# Shaping a minibinder against ribosomal protein bL9

The target is bL9, a protein of the bacterial large ribosomal subunit.

Target sequence: MQVILRDDVPNLGKIGDVVRVKPGYARNFLLPRGLAVEASGKNLRMLEHQKRIIGVKAEHEQKAADALAGKLEGLALTVKANAGEGGRLFGSVTNLDVERLLAEKGFHVDRRRIGLDEPLKQLGTFPIVVQVGRAARATVQLTVEPA

The binder begins as this 74-residue design: SEEEEDDVLTPEEEAIFKAGMAAFEAAQKKVAEIFDDLTGMDPKVKEKMLYRITLAMPLGFLAAFDEMKRAMRQ

Predicted starting complex, target first:
């Protein structure tokens, strides 16, 4: 008897898997507990339809992320900061500052996707990796200039 | 994979199935739009939730429809 899993079942499969099981296991455990649905022709066609939609959506999201990464790649950002002797900043430049600079350029990127783990405390030009969506990234060029 | 033998739906059952699937797909789309607006969620958590939501809702409807069909045919 074939069933479609509605949830992850240890040692059997994951949500959306079509598995062959003994009829008693399906009728007395999987089906009554809502862990599966029968793999009828209509249910299988609808499952395959949903899987196709997921694949098309994932591909579309990947293309959009790649396009945005292309626009960000090599983007020059400039921030002015107060510095003392040797170009050491009195404060720091954080991923929040980079988020603001990107927003001023029309790019809405969450600061958690900006690869600046430690605040910058020095004047200079720094490559900052920005993660775009799930699978794309770009490197922006951040220049910290004296105020 | 081997397909289970199809059950023939009555015209009434077919109409209910199609209407129900359209309603659940519309609800699924609304939930996905809400998640697209979330920017603070861990990307791995968001990915797992979106995948599970995209599959769980239509699978839940299929289970509910099969129970309703069984009750109607007693």
């Amino acid at each position: 008897m074939q069933v479609i899993l509605r949830d992850d079942v240890p040692n059997l499969g994951k949500i959306g898997d079509v598995v062959r099981v003994k009829p008693g296991y399906a009728r007395n455990f999987l089906l009554p507990r809502g862990l599966a649905v029968e793999a009828s022709g209509k249910n299988l066609r609808m499952l395959e339809h949903q899987k196709r939609i997921i694949g098309v959506k994932a591909e579309h999201e990947q293309k959009a992320a790649d396009a945005l990464a292309g626009k960000l790649e090599g983007l020059a950002l400039t921030v002015k900061a107060n510095a003392g002797e040797g170009g050491r900043l009195f404060g720091s430049v954080t991923n929040l500052d980079v988020e603001r600079l990107l927003a001023e350029k029309g790019f809405h990127v969450d600061r958690r996707r900006i690869g600046l783990d430690e605040p910058l405390k020095q004047l200079g030009t720094f490559p900052i990796v920005v993660q775009v969506g799930r699978a794309a990234r770009a490197t922006v060029q951040l220049t910290v200039e004296p105020a | 994979s081997e397909e289970e033998e199809d059950d023939v739906l009555t015209p009434e059952e077919e109409a209910i199935f199609k209407a129900g699937m359209a309603a659940f797909e519309a609800a699924q789309k609304k939930v996905a739009e809400i998640f697209d607006d979330l920017t603070g969620m861990d990307p791995k958590v968001k990915e797992k939730m979106l995948y599970r939501i995209t599959l769980a809702m239509p699978l839940g409807f299929l289970a509910a429809f099969d129970e309703m069909k069984r009750a109607m045919r007693q």

The site follows a target helix bearing Lys42, Asn43, Met46, Gln50, Ile54 and Lys57. It also takes in the target's Ile4, Arg6, Asp8, Ile15 and Val37, and a region around Asp110, Arg113 and Arg134. The binder meets it mainly through helices 2 and 3 and the loop between them.

All structures here are predicted, and effects on binding are judged from those models rather than measured. Each step applies one or more swaps to the incumbent, the best design so far, and is compared with it.

## 1. E25A + L50Y

Predicted affinity increases, and this pair makes the new incumbent. In binder helix 3, Leu50 has no lasting contact, whereas Tyr50 rests against target Ile54 and Lys57, whose hydrocarbon portions suit an aromatic ring. In helix 2, Ala25 gives up a glancing contact with target His49 and Gln50. Binder Asp36 also gains a salt bridge to target Lys57. This step alone cannot apportion credit.

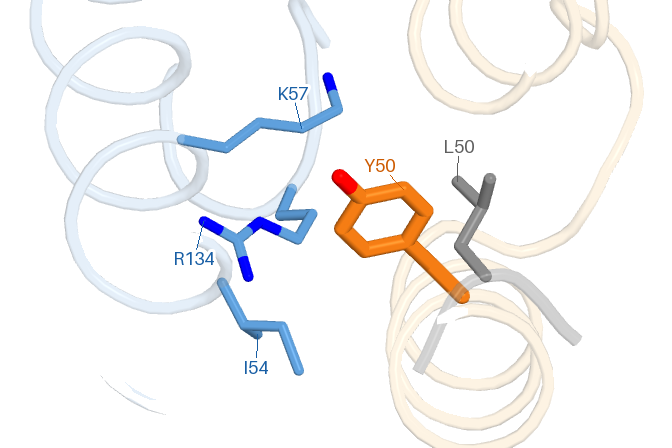
L50Y beside target Ile54, Lys57 and Arg134, with the old side chain gray, the new one orange and target residues blue. Throughout, dashed lines are the polar contacts of just the one model drawn; some don't hold up in repeat predictions, and the text doesn't count them.

## 2. F65E

Computed binding drops sharply, so the incumbent stays. Phe65, in binder helix 3, lies against target Lys42, and glutamate replaces that packing with a salt bridge. Binder Gln28 also loses its hydrogen bond to target Gln50. Covering the lysine's hydrocarbon stem may be worth more than pairing with its charge.

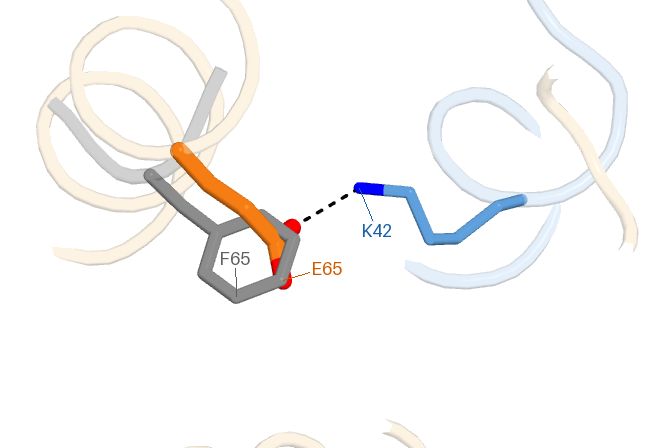
F65E beside target Lys42.

## 3. P43D

Predicted binding is essentially unchanged, and the swap is not kept. Early in binder helix 3, Pro43 packs against target Gly133 and Arg134. Aspartate still touches Arg134 and adds a salt bridge to target Arg113, perhaps just offsetting the packing it gives up.

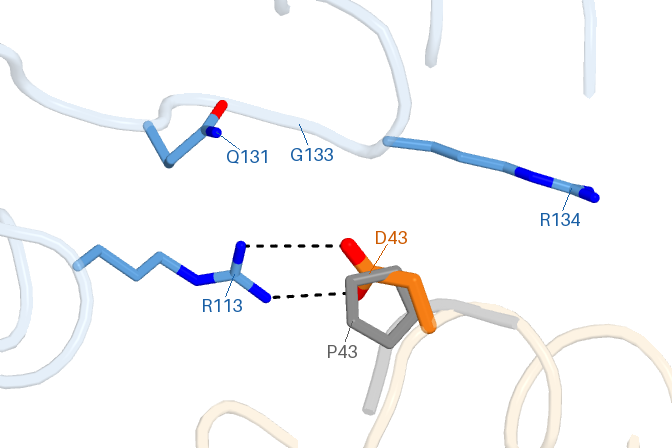
P43D among target Arg113, Gln131, Gly133 and Arg134.

## 4. T54L

This variant underperforms badly in silico and is dropped. Threonine and leucine at this helix 3 position both pack against target Ile54, but other contacts shift. Binder Asp36 and Asp37 engage target Arg113, and binder Lys46 reaches target Arg134. Meanwhile Asp36 leaves target Lys57, and binder Pro43 leaves target Gly133 and Arg134. The binder appears to settle less favorably.

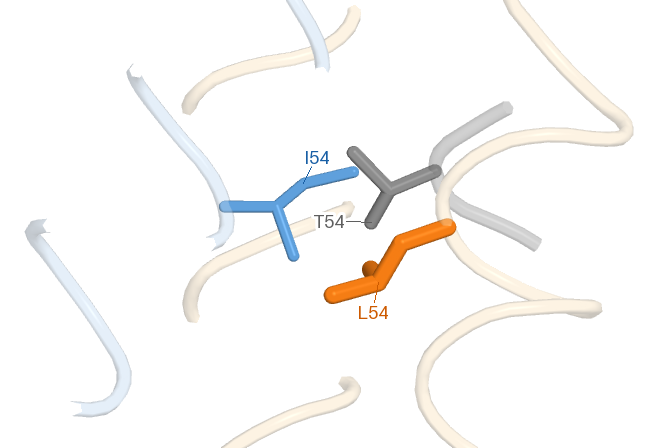
T54L beside target Ile54.

## 5. F24Y + A27G

Predicted affinity decreases, and neither helix 2 swap is retained. Binder Phe24 only grazes target Met46, while Tyr24 packs against and hydrogen-bonds to target Gln50. Binder Gln28 loses its own bond to that glutamine. Position 27 has no stable contact either way, though glycine can destabilize a helix. Either swap could be responsible.

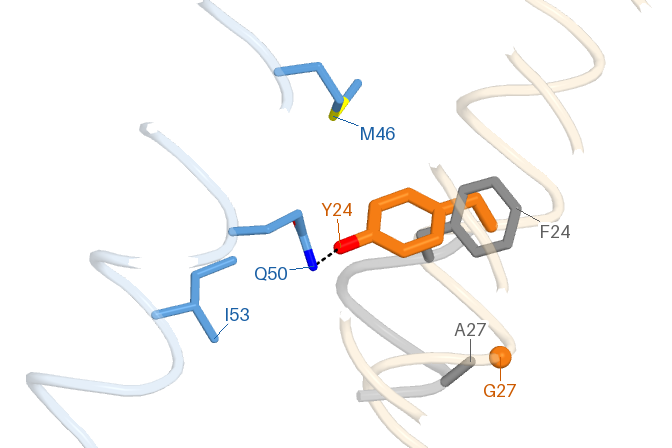
F24Y + A27G with target Met46, Gln50 and Ile53.

## 6. R52I + L59M + L62I

Predicted binding is greatly reduced, leaving the incumbent in place. In its helix 3, Arg52 forms salt bridges with target Asp7 and Asp8, Leu59 lies against target Arg6 and Ile15, and Leu62 against target Asn43 and Met46. The variant removes that charge and reshapes both leucine positions. It has no reliable modelled placement, so its contacts cannot be read.

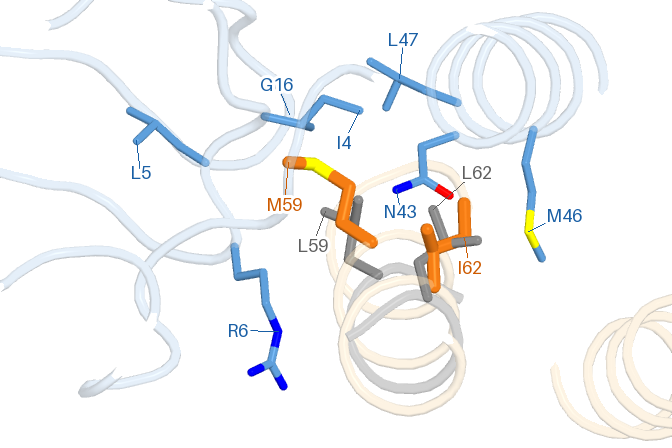
L59M and L62I overlaid on the earlier design's pose, near target Ile4, Arg6, Asn43 and Met46.

## 7. E47D + P58H + L59D

The design is predicted to bind far worse and is discarded, its position on the target uncertain. Within binder helix 3, Asp47 shortens the side chain that pairs with target Arg134, His58 puts a polar ring where proline meets target Met46 and Gln50, and Asp59 puts charge where leucine meets target Ile15. Each is a plausible cost.

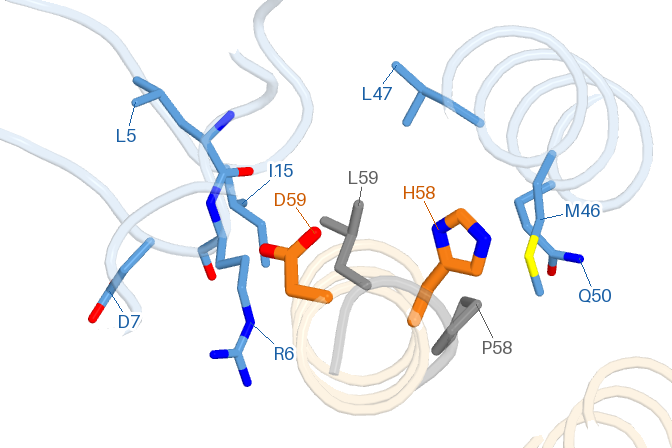
L59D and P58H overlaid on the earlier design's pose, near target Arg6, Ile15, Met46 and Gln50.

## 8. L62F

Computed binding falls steeply, and leucine stays. This single swap leaves no dependable model of the complex. Binder Leu62 fits against target Asn43 and Met46, in a space that probably cannot accommodate a rigid aromatic ring.

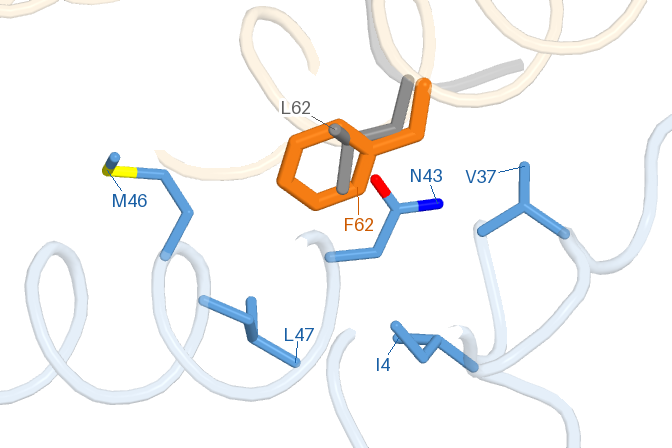
L62F among target Ile4, Val37, Asn43, Met46 and Leu47.

## 9. T54V + F65Q

The pair underperforms in silico and is set aside. Binder Val54 preserves the packing on target Ile54, while binder Gln65 trades packing on target Lys42 for a hydrogen bond. New contacts with target Gly41 and Arg45 appear, but the bond from binder Gln28 to target Gln50 disappears. The result echoes step 2, although valine may contribute.

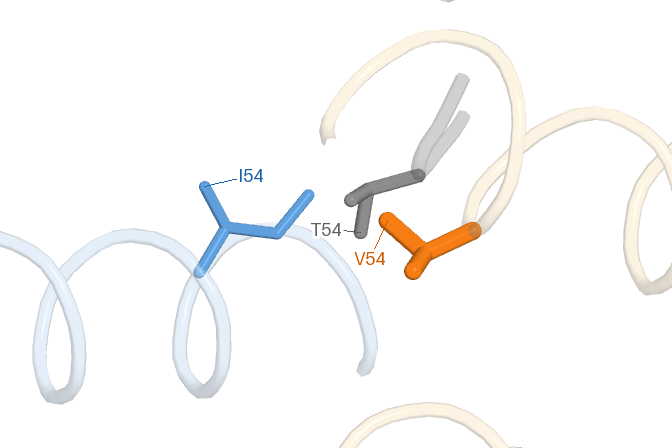
T54V beside target Ile54.

## 10. Q28L

Predicted affinity decreases substantially, so glutamine remains. From binder helix 2, Gln28 hydrogen-bonds to target Gln50. Leucine cannot make that bond and only brushes the residue. Binder Tyr51 also replaces binder Arg52 against target Ile15. The polar pairing likely helps position the binder.

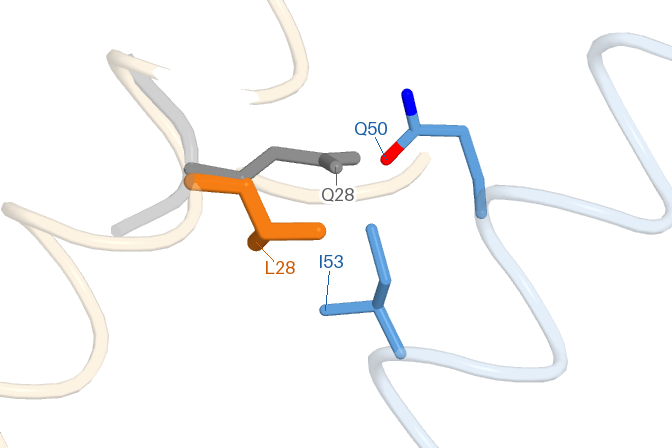
Q28L near target Gln50 and Ile53, with the old binder overlaid on the new pose.

## 11. T54F

Computed binding goes down, and the incumbent holds. Binder Phe54 extends threonine's contact with target Ile54 to target Ile53 and Lys57. However, binder Arg52 loses its hold on target Asp7, Asp8 and Ile15. Extra local packing seems to come at a neighbor's expense. Size alone does not explain this position, since the smaller leucine fares worse.

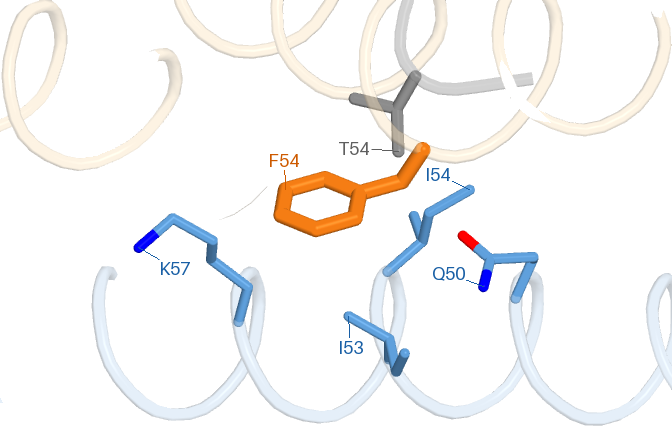
T54F among target Gln50, Ile53, Ile54 and Lys57.

## 12. P43S + R52K + L62Y

Predicted binding is severely reduced, with no trustworthy docked arrangement, and nothing carries forward. Binder Ser43 replaces the proline against target Gly133 and Arg134, and Lys52 keeps the charge but shortens the reach toward target Asp7 and Asp8. Tyr62 again brings a ring to target Asn43 and Met46, which step 8 suggests could be damaging enough by itself.

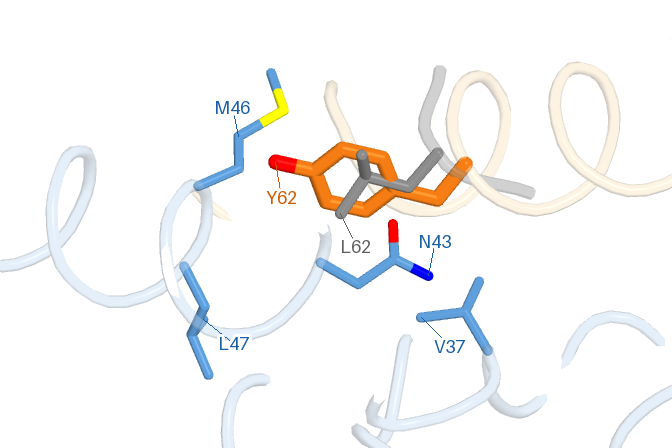
L62Y overlaid on the earlier design's pose, near target Val37, Asn43, Met46 and Leu47.

## 13. P58L

Predicted binding is improved, and this design becomes the incumbent. Like proline, binder Leu58 packs against target Met46 and Gln50, but it offers more nonpolar surface and restores a backbone NH within helix 3. Both may help. Binder Phe24, Lys44 and Tyr51 gain packing on target Gln50, Arg134 and Lys51, respectively, while binder Arg52 lets go of target Asp7.

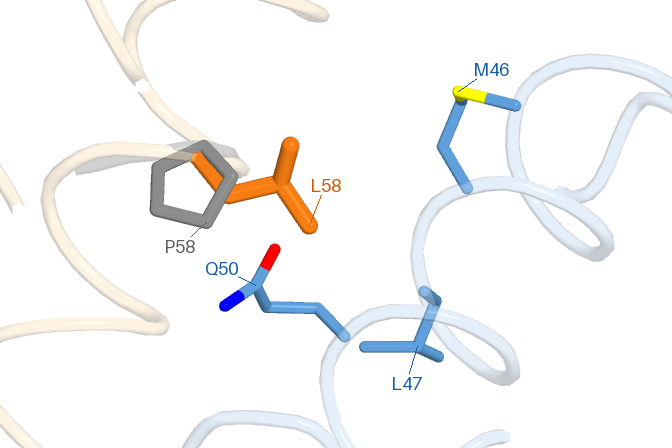
P58L beside target Met46, Leu47 and Gln50.

## 14. M21D + E47D + A56E

Computed binding goes down heavily, and the variant, which has no convincing bound position, is rejected. Asp21 puts charge where binder helix 2 covers target Met46. Glu56 adds charge where alanine skims target Ile15, and Asp47 shortens the partner of target Arg134. Acids beside nonpolar surfaces are a likely liability, but no swap is isolated.

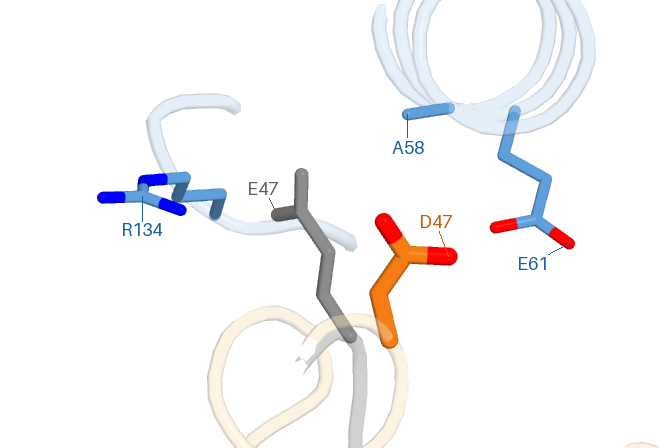
E47D overlaid on the earlier design's pose, near target Ala58, Glu61 and Arg134.

## 15. D6S + D42E + L58A

This combination is predicted to bind worse and is not adopted. In binder helix 1, Ser6 loses aspartate's hydrogen bonds to the backbone of target Gly41 and Lys42 and its salt bridge to target Arg45. Loop residue Glu42 gains a salt bridge to target Arg113. Binder Ala58 still touches target Gln50 but no longer Met46. The losses apparently outweigh the new charge pair.

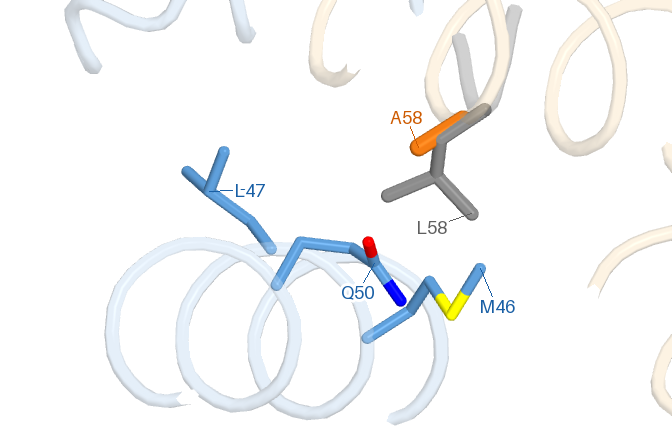
L58A beside target Met46, Leu47 and Gln50.

## 16. K18E + T39S + K48E

The variant outperforms the incumbent in silico and takes its place. In the binder's loop, Ser39 hydrogen-bonds to target Asp110, which threonine only grazes in the preceding design. Binder Gly40 gains a backbone hydrogen bond to target Arg113, and binder Pro43 reaches target Gln131. Positions 18 and 48 make no persistent contacts before or after, though their new negative charge might suit this largely basic site. Credit belongs to the set.

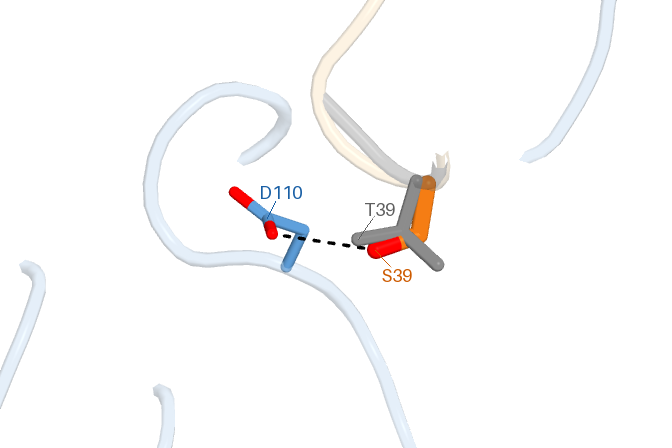
T39S beside target Asp110.

## 17. Y50L

Predicted affinity decreases, so tyrosine is retained. Restoring binder Leu50 removes the packing against target Ile54 and Lys57, and binder Gly40 loses its bond to target Arg113. This reversal isolates one swap from step 1 and supports a contribution from the ring.

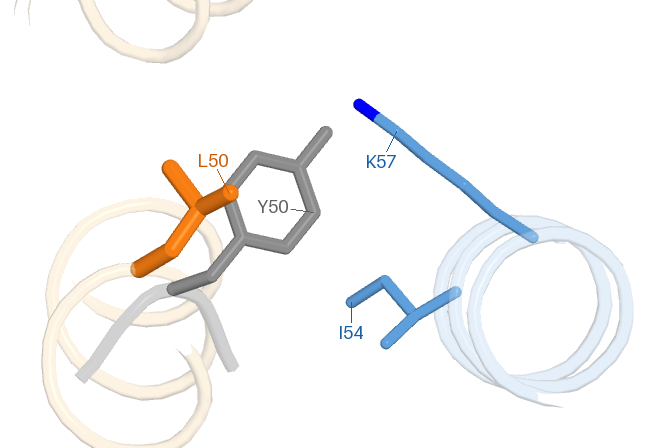
Y50L beside target Ile54 and Lys57.

## The resulting design

The best design carries K18E + E25A + T39S + K48E + L50Y + P58L. It is predicted to bind far better than the starting design, with a confidently modelled interface.

Final sequence: SEEEEDDVLTPEEEAIFEAGMAAFAAAQKKVAEIFDDLSGMDPKVKEEMYYRITLAMLLGFLAAFDEMKRAMRQ

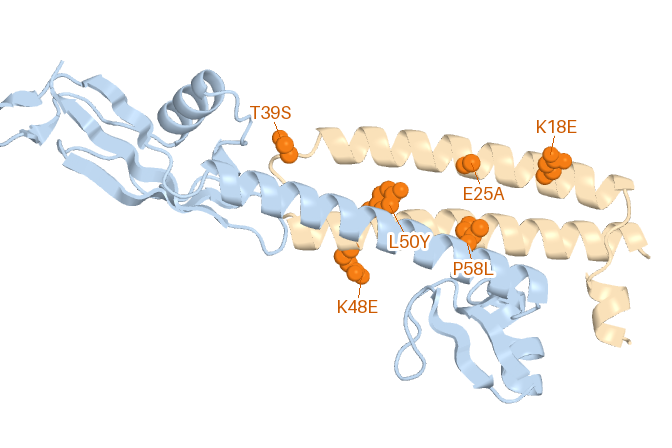
The final complex, with the target pale blue, the binder pale orange and side chains that differ from the start as orange spheres.

## What the target wants

The predictions favor nonpolar cover along the target helix. Binder Phe17, Met21, Leu58 and Leu62 surround target Met46, with aromatic Phe65 against target Lys42 and Tyr50 against target Ile54 and Lys57. Binder Leu55 and Leu59 extend the packing to target Ile15 and Ile4.

The favored polar pairings are binder Gln28 with target Gln50, Arg52 with target Asp8, Glu47 with target Arg134, Asp66 with target Lys42, and Ser39 with target Asp110. Of these, only Gln28 is tested alone. Binder position 43 tolerates proline or aspartate.

The models argue against an aromatic ring at binder position 62, a polar replacement at 65, leucine at 28 and larger hydrophobic residues in place of Thr54. Evidence against acids at 21 and 59 is weaker because it comes from combined swaps. Throughout, a new contact is best weighed against the ones it displaces.